The starting design is an 85-residue minibinder that lays two helices against a cytosolic protein from Bacillaceae, mostly across the target's beta strands.

Target sequence: MPILRPIMGRFEKQCETSDQHLDPTLQTRYYKKNSSELFLLLEQLLRRKQNLRIISSSREHGEIAAELNGAKKCFAVITVTGLMPLETAVDITISTEQSSPLGIYPTLKKELLSLYDAINNEFEFIGAGRYGNK

Starting binder: MEEEEEEEEEMEEEFQFIISQLRKRLKKRINKAISRVLSRNGGGEDGEDAIIAIQHKMKRRLRLFIILIFLFFAFQRRAKKEKEQ

The two are predicted to dock like this:
Amino acid sequence: MPILRPIMGRFEKQCETSDQHLDPTLQTRYYKKNSSELFLLLEQLLRRKQNLRIISSSREHGEIAAELNGAKKCFAVITVTGLMPLETAVDITISTEQSSPLGIYPTLKKELLSLYDAINNEFEFIGAGRYGNK
Amino acid sequence: MEEEEEEEEEMEEEFQFIISQLRKRLKKRINKAISRVLSRNGGGEDGEDAIIAIQHKMKRRLRLFIILIFLFFAFQRRAKKEKEQ
């Protein structure tokens, strides 16, 4: 019976968002803001964030790559995708080389959701998972 | 000490160049894929859904490639520090 494979997820060294994610909190989040404007404001938000260093930022491609130096060193890449003039998707992938005795995935998820929480405080959240999750 | 800092700066510059080239190549692929969808479907609702799917798929690939590059450089730095003990 292959039902034990999900148990190993605690040791995954990568956490990412997607519309189809089985975990509702990790579904892609959508915001009512122009994508260029959201990107600019998001970049400013991240530059003010403690323990976060932007390594690469491209307004043209809608991407921010950052290093997070909290309890564990992590790397995050955030993409901003404009679908309609006031419908913008934000996706996050976060990963690490470091480990934890009980698994590092909960730490990655916590960091990812902390980023989404900061974004939700700045912008009007529309829904997640292409609005199956409001 | 100055030589070590200059070496780190050169590695960072190489990293930025690699990411810039990756971005350009993936943007070309995204635009090409979108153009093919528009040629077949036009701008209808099915075409819009296909374009959205292409954007999400290619943007995820870009995030994963950038992450892999970050991890490679982090591994190189750690290996270098261990040799200097």
């Amino acid at each position: 019976m292959p039902i034990l494979r999900p148990i190993m997820g605690r040791f995954e060294k990568q956490c990412e968002t997607s519309d189809q994610h089985l975990d509702p909190t990790l579904q892609t989040r959508y915001y009512k803001k122009n994508s260029s404007e959201l990107f600019l404001l998001l970049e400013q938000l991240l530059r003010r964030k403690q323990n976060l260093r932007i390594i690469s930022s491209s307004r043209e491609h809608g991407e921010i790559a950052a290093e997070l130096n909290g309890a564990k060193k992590c790397f995050a890449v955030i993409t901003v995708t404009g679908l309609m003039p006031l419908e913008t998707a934000v996706d996050i992938t976060i990963s690490t080389e470091q480990s934890s005795p009980l698994g590092i995935y909960p730490t990655l998820k916590k960091e990812l959701l902390s980023l989404y929480d900061a974004i939700n405080n700045e912008f009007e959240f529309i829904g997640a998972g292409r609005y199956g999750n409001k | 000490m100055e030589e070590e800092e200059e070496e780190e700066e050169e590695m960072e510059e190489e990293f930025q160049f690699i990411i810039s080239q990756l971005r350009k190549r993936l943007k070309k692929r995204i635009n090409k894929a979108i153009s093919r969808v528009l040629s077949r479907n036009g701008g209808g609702e099915d075409g819009e859904d296909a374009i959205i799917a292409i954007q999400h798929k290619m943007k995820r690939r870009l995030r994963l490639f950038i992450i892999l590059i970050f991890l490679f450089f982090a591994f190189q730095r750690r290996a270098k520090k261990e040799k200097e003990q």

The binder's first helix runs beside target residues 53 to 63, where binder R23 and K27 pair with glutamates. Its second helix makes most of the contacts, with basic side chains near the middle and hydrophobic ones farther along, around target F75 and V77. Every structure and binding effect here is computed rather than measured, and could be mistaken. Each variant is built on the best design so far and compared with it.

Q: Should I expect R23I, Q55W and L71E to boost binding?

A: No, expect a steep decline. Binder R23 had a salt bridge to target E63 and a hydrogen bond to S56, neither of which isoleucine can supply. Binder Q55 rested on target T81, and binder L71 on target F75 and E97, where a glutamate might be repelled. The variant has no reliable placement, and the blame cannot be divided among its mutations.

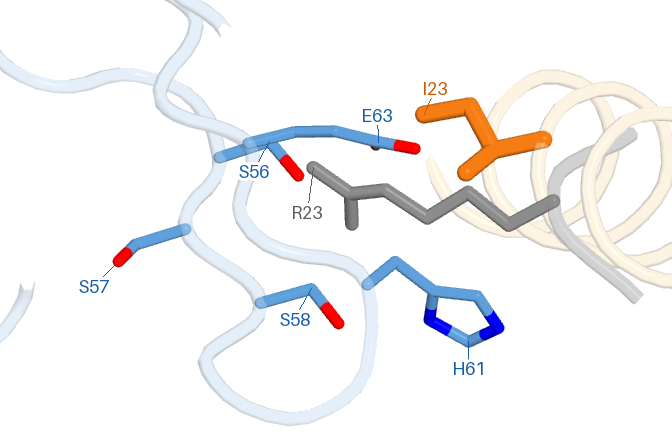
R23I overlaid on the earlier pose, with the old side chain gray, the new one orange, and target S56, S58, H61 and E63 blue. In every panel, a dashed line is a polar contact in that particular model; a bond that most other predictions lack is treated as absent in the text.

Q: Could I19K, K27A and R77E cost the binder some of its predicted grip?

A: Yes, the modelled grip loosens. Binder I19 only grazed target S56, whereas K19 hydrogen-bonds to it and pairs with target E63. However, A27 gives up the salt bridge to target E60, and E77 finds no lasting partner, though it removes a positive charge near target R53 and K73. Binder Q16 and R23 also lose their hydrogen bonds to target I55 and S56, so the new lysine may be competing with R23.

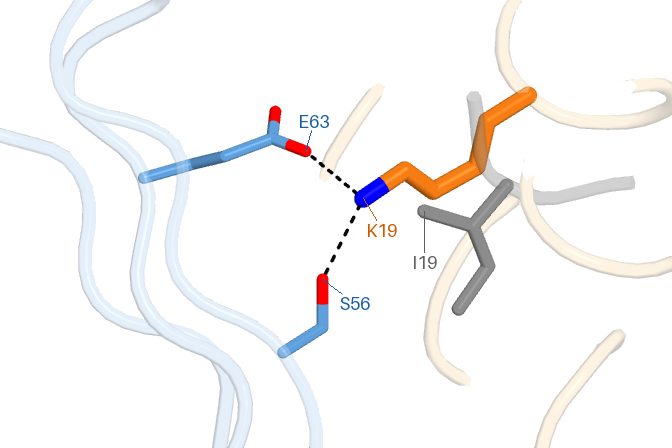
I19K beside target S56 and E63.

Q: Would R63K disrupt predicted binding to the target?

A: Yes, severe disruption is predicted. Binder R63 lies across target V77, T79, D91 and T93 and hydrogen-bonds to both threonines. With lysine, no convincing bound pose emerges. The charge is unchanged, which suggests that this site needs arginine's flat, branched tip and its multiple hydrogen-bond donors.

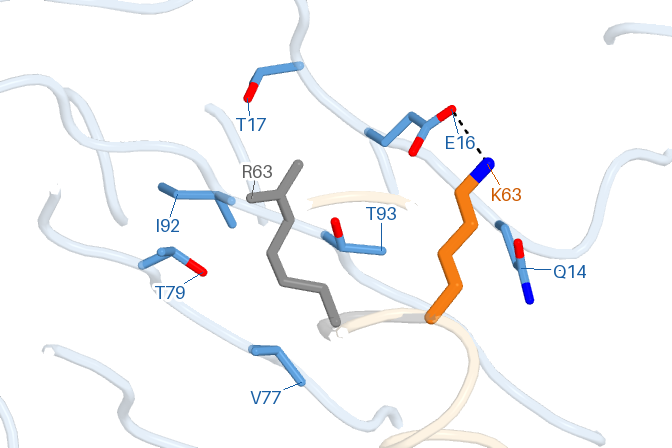
R63K with target E16, V77, T79 and T93.

Q: Should I expect I66T to strengthen binding?

A: Yes, a large boost is predicted, and this becomes the best design so far. Binder I66, on the second helix, leaned on target V77. Threonine keeps that contact while also touching and hydrogen-bonding to target E63. It probably suits this boundary because it offers a methyl group to the valine and a hydroxyl to the glutamate. Elsewhere, binder R23 gains a backbone hydrogen bond with target H61, and binder H56 bonds to target D19.

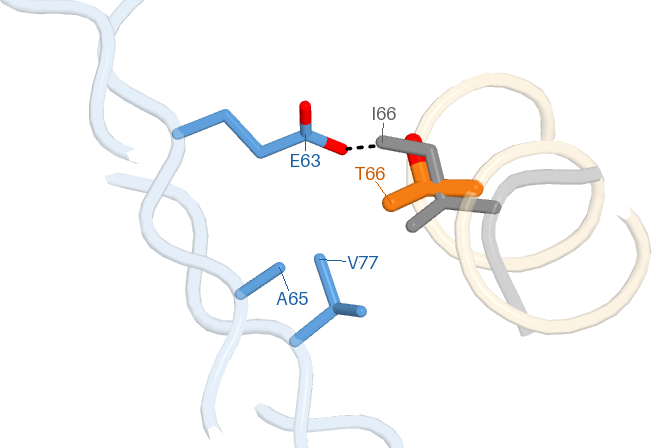
I66T among target E63, A65 and V77.

Q: Could K27S loosen the binder's modelled grip?

A: No, the predicted grip stays about the same, and the mutation is not kept. On the first helix, serine trades lysine's salt bridge to target E60 and its contact with H61 for a hydrogen bond to that histidine. Binder H56 also loses its bond to target D19. The salt bridge therefore looks replaceable.

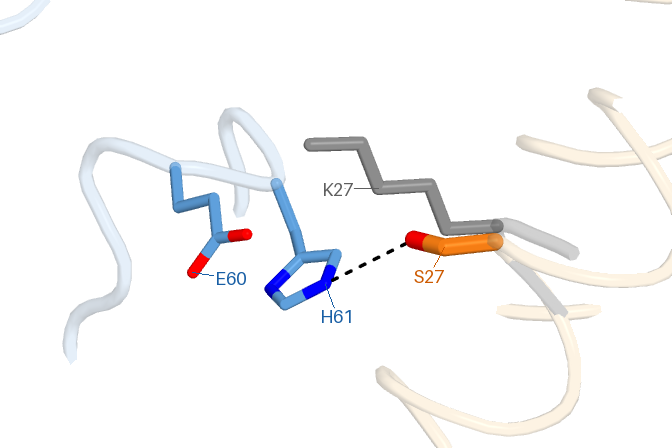
K27S next to target E60 and H61.

Q: Would R63E disrupt the modelled binding?

A: Yes, predicted binding suffers badly. Glutamate cannot donate the hydrogen bonds that binder R63 gave target T79 and T93, and it would bring a negative charge near target D91. Either could explain why the binder finds no dependable position.

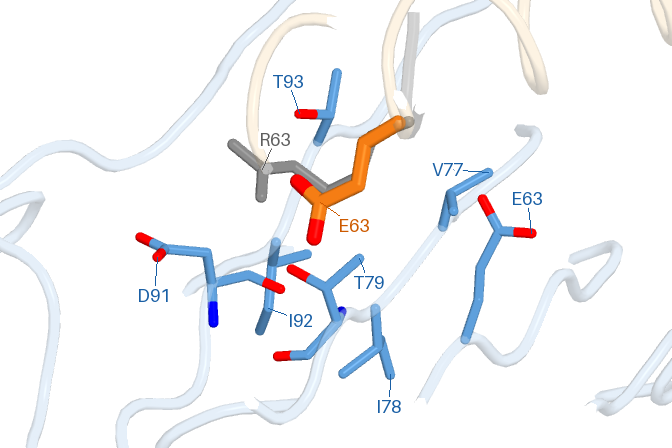
R63E overlaid on the earlier pose, near target V77, T79, D91 and T93.

Q: Should I expect a boost from R23H, I52V and R60W?

A: No, expect much weaker binding. Binder R23 and R60 formed salt bridges to target E63 and E16, respectively, and binder I52 sat against target L83. The variant swaps both arginines for rings and shortens the hydrophobic side chain. Its pose is too uncertain to show which matters most.

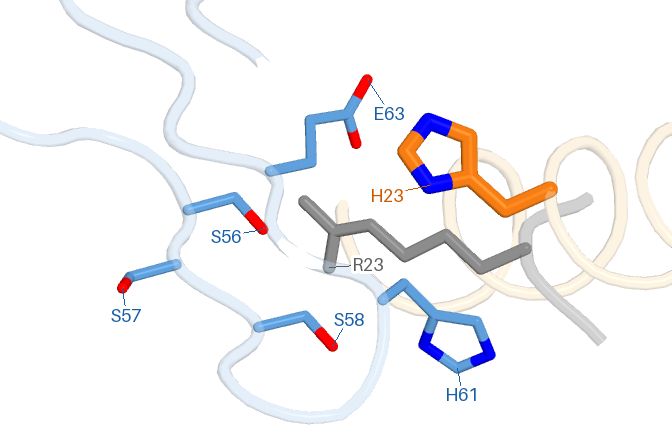
R23H overlaid on the earlier pose, near target S56, H61 and E63.

Q: Could Q16N, R23S and R63E weaken the predicted hold?

A: Yes, the computed hold is far weaker. Binder Q16 hydrogen-bonded to the backbone of target I55, which the shorter asparagine may not reach. The arginines that engaged target E63 and the T79 and T93 pair are gone too, and no clear pose remains. R63E was already very damaging alone, so this says little about the other two mutations.

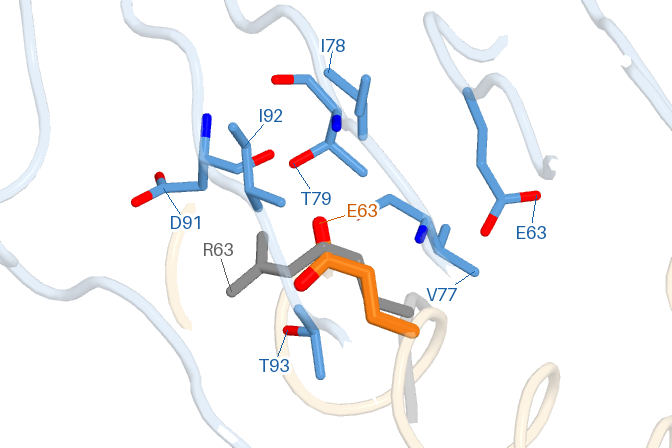
R63E laid onto the earlier pose, with target V77, T79, D91 and T93.

Q: Would R23Y disrupt predicted binding?

A: Yes, a large loss is predicted. Tyrosine still rests against target H61, but it lacks arginine's salt bridge to target E63, its hydrogen bonds with S56 and H61, and its contact with S58. Binder E12 and F15 pick up contacts with target R53 and S56, apparently too little to replace that polar network.

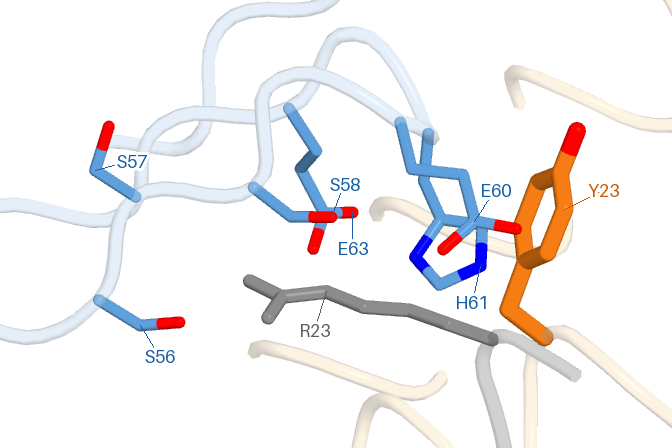
R23Y beside target S56, S58, H61 and E63.

Q: Should I expect I52L to improve binding?

A: No, expect a sharp drop. On the second helix, leucine keeps isoleucine's contact with target L83 and adds one with Y131. The contacts do not explain this result.

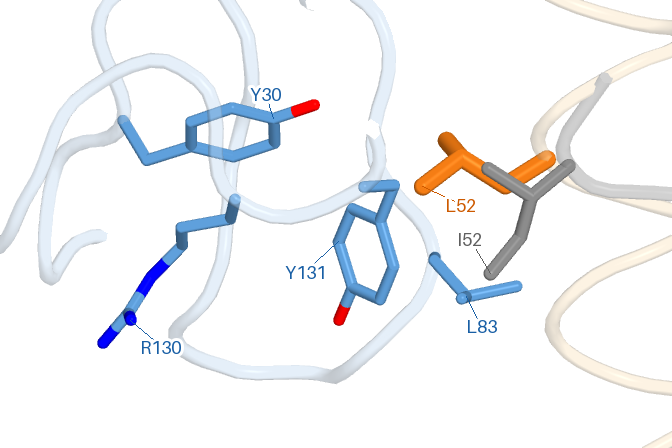
I52L among target Y30, L83, R130 and Y131.

Q: Could L62R, I67T and F70M cost the binder some modelled grip?

A: Yes, the predicted grip loosens greatly. Binder L62 touched target E63, but R62 takes over the site around target T79 and T93, while binder R63 now pairs with target E16. Binder T67 loses isoleucine's contacts with target V77, T93 and S95. Binder M70 keeps target F75 but leaves I55 for S95, T96 and E97. Together, these shifts suggest that the second helix has slipped out of its earlier alignment.

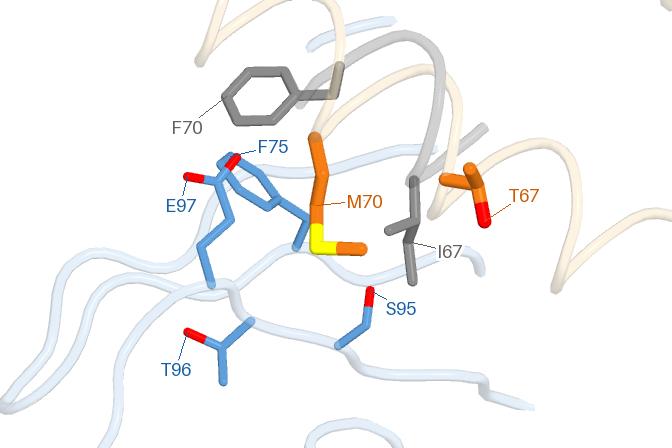
F70M and I67T near target F75, S95, T96 and E97, with the old binder laid onto the new pose.

Q: Would E12I and L62K disturb the computed binding?

A: Yes, it is predicted to fall a long way. Binder E12 only brushed target I55, and binder L62 lay against target E63. A lysine beside that glutamate might seem attractive, but the variant yields no trustworthy pose in which to look for a salt bridge. The cause remains unclear.

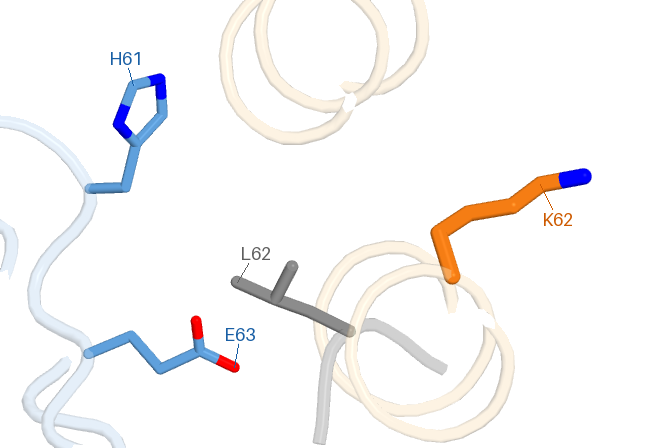
L62K overlaid on the earlier pose, beside target H61 and E63.

Q: Should I expect R60N to boost binding?

A: No, expect a large decline. Binder R60 reaches from the second helix to lie against target E16 and form a salt bridge. Asparagine is short and neutral, so it probably cannot do that job, and the binder has no well-defined placement.

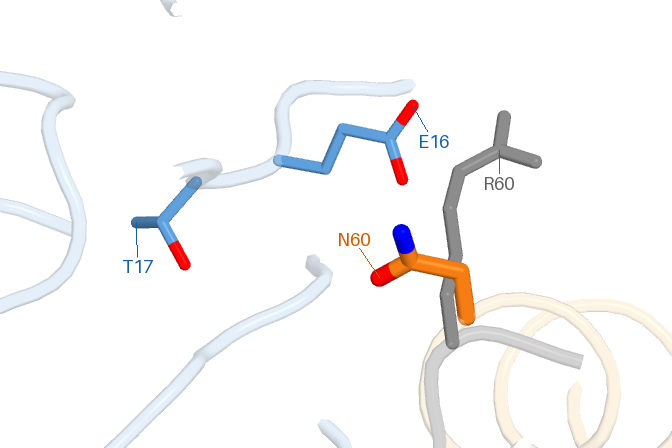
R60N overlaid on the earlier pose, near target E16 and T17.

Q: Could R60Y reduce the predicted grip?

A: Yes, the modelled grip is much looser. Tyrosine reaches farther than asparagine, but it has no positive charge for target E16, and again the pose is unresolved. Size alone seems a poor substitute for the salt bridge.

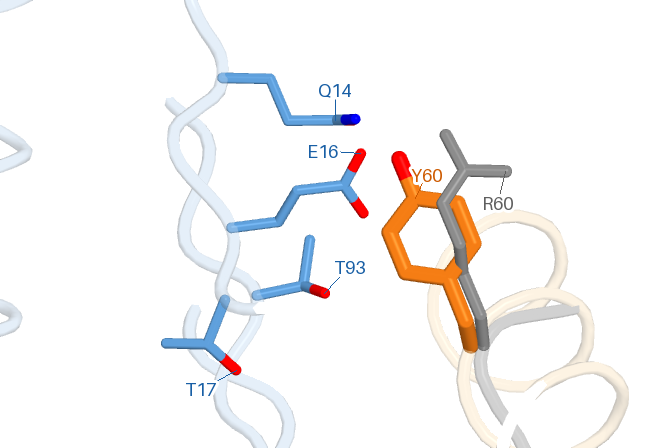
R60Y overlaid on the earlier pose, near target Q14, E16, T17 and T93.

Q: Would R60H disrupt modelled binding?

A: Yes, predicted binding declines, though less than with asparagine or tyrosine. Histidine makes a hydrogen bond to target E16 in place of the salt bridge. Keeping some link to that glutamate may soften the loss, but arginine stays in the design.

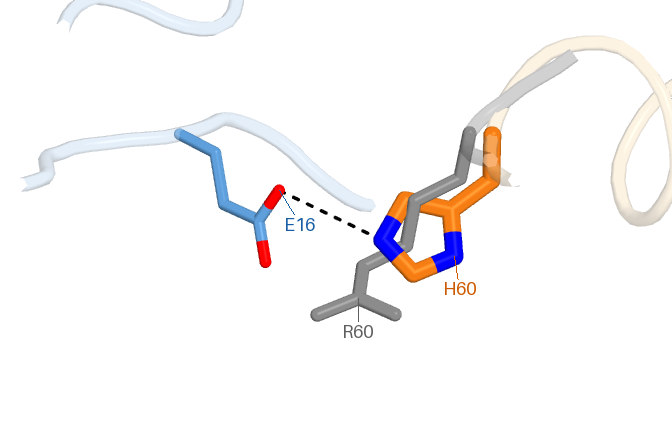
R60H beside target E16.

Q: Should I expect R23K to help binding?

A: No, expect a major loss. Binder R23 engages target S56, S58, H61 and E63 at once, and with lysine the binder cannot be placed reliably. Lysine keeps the charge, but its single amino group probably cannot serve so many partners.

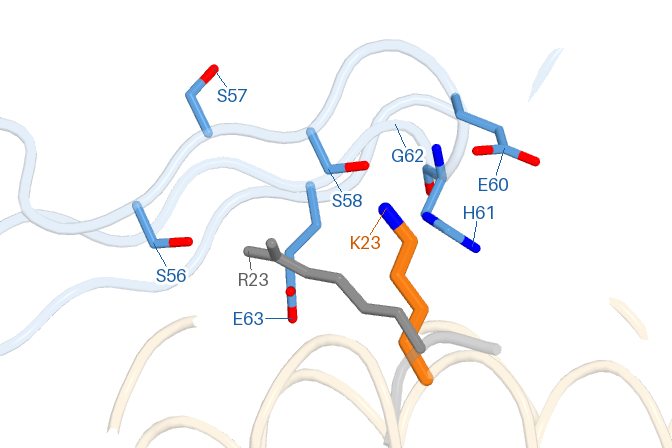
R23K overlaid on the earlier pose, near target S56, S58, H61 and E63.

Q: Could R60Y, R63N and L71K cost the binder its predicted hold?

A: Yes, the computed hold weakens drastically. The variant removes the arginines serving target E16, T79 and T93, along with the leucine against target F75 and E97, and has no credible pose. R60Y alone caused a large loss, so the other mutations' contributions are uncertain.

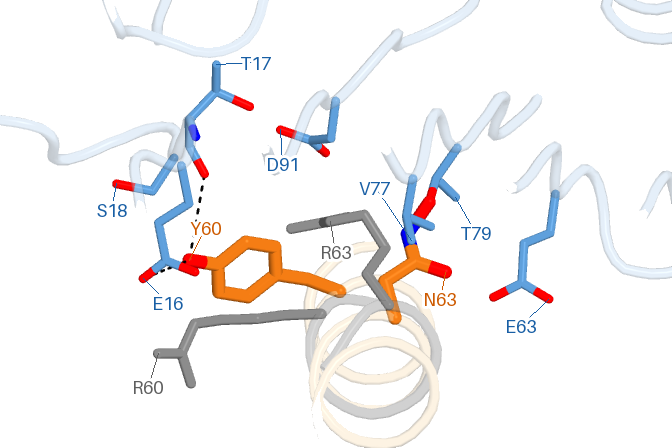
R63N and R60Y with target E16, V77, T79 and D91.

Q: Would A74N and F75K in the binder disrupt predicted binding?

A: No, they enhance it in the prediction, and both join I66T in the best design so far. Late in the second helix, binder A74 only grazed target E97, and binder F75 had no steady partner. Now N74 lightly touches target K73 and E97, and K75 brushes that same glutamate. Binder T66 gains a contact with target F75 as binder L71 loses one, and binder H56 loses its bond to target D19. Polar side chains may suit these charged loop residues, but such faint contacts explain little.

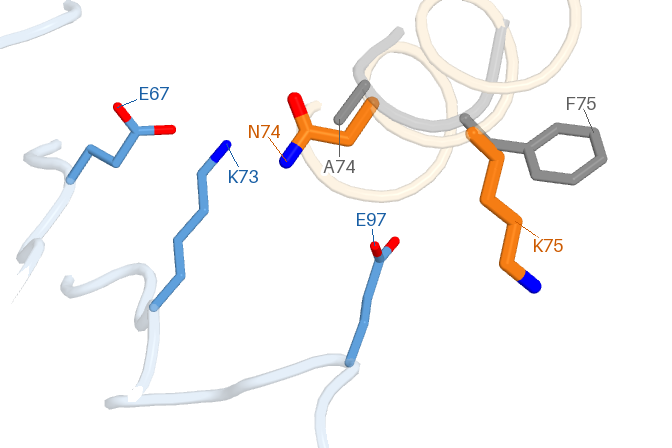
A74N and F75K near target E67, K73 and E97.

Q: Should I expect E48Y, Q55K and F70Y to boost binding?

A: Yes, a boost is predicted, and all three second-helix mutations are kept. Binder E48 hardly reached target M84, whereas Y48 rests on it and hydrogen-bonds to target E87. Binder K55 retains glutamine's contact with target T81 and adds a hydrogen bond to the backbone of G82. Binder Y70 stays against target F75, leaves I55, and touches and hydrogen-bonds to E67. Binder R23 loses its backbone bond with target H61. Each new side chain combines packing with a hydrogen bond, which plausibly helps, though none can be credited alone.

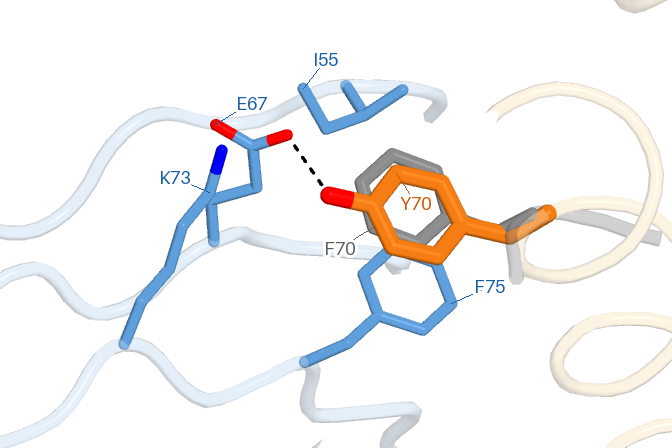
F70Y among target I55, E67, K73 and F75.

The best design overall carries E48Y, Q55K, I66T, F70Y, A74N and F75K. It is predicted to bind far better than the start, with a confidently modelled interface.

Final binder: MEEEEEEEEEMEEEFQFIISQLRKRLKKRINKAISRVLSRNGGGEDGYDAIIAIKHKMKRRLRLFTILIYLFFNKQRRAKKEKEQ

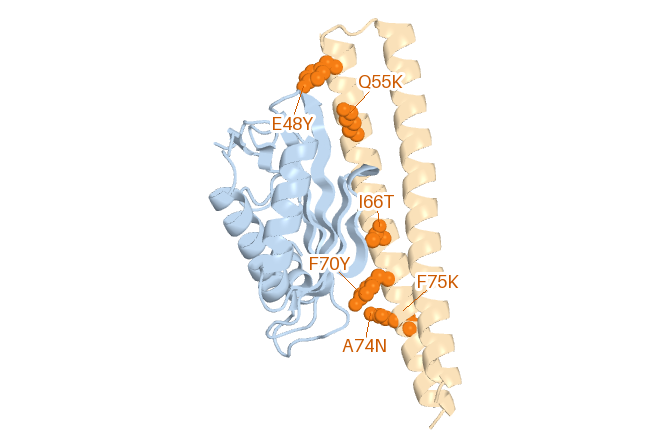
The final complex, with the target pale blue, the binder pale orange, and side chains that differ from the start as orange spheres.

So what does this target want? The predictions favor three binder arginines: R23 at target S56, H61 and E63, R60 at target E16, and R63 across target V77, T79, D91 and T93. Lysine does not substitute at 23 or 63, and histidine is only a partial stand-in at 60. Binder position 27 is more forgiving and accepts serine.

Around those anchors, the predictions favor side chains that both pack and hydrogen-bond. The clearest case is threonine at binder position 66, between target V77 and E63. Tyrosines at binder positions 48 and 70 with lysine at 55 are supported as a group, as are asparagine at 74 and lysine at 75.

The predictions argue against replacing any of the three arginines, or exchanging binder I52 for leucine beside target L83. They also lean toward keeping binder L62 over a positive residue, although that evidence comes only from combined mutations.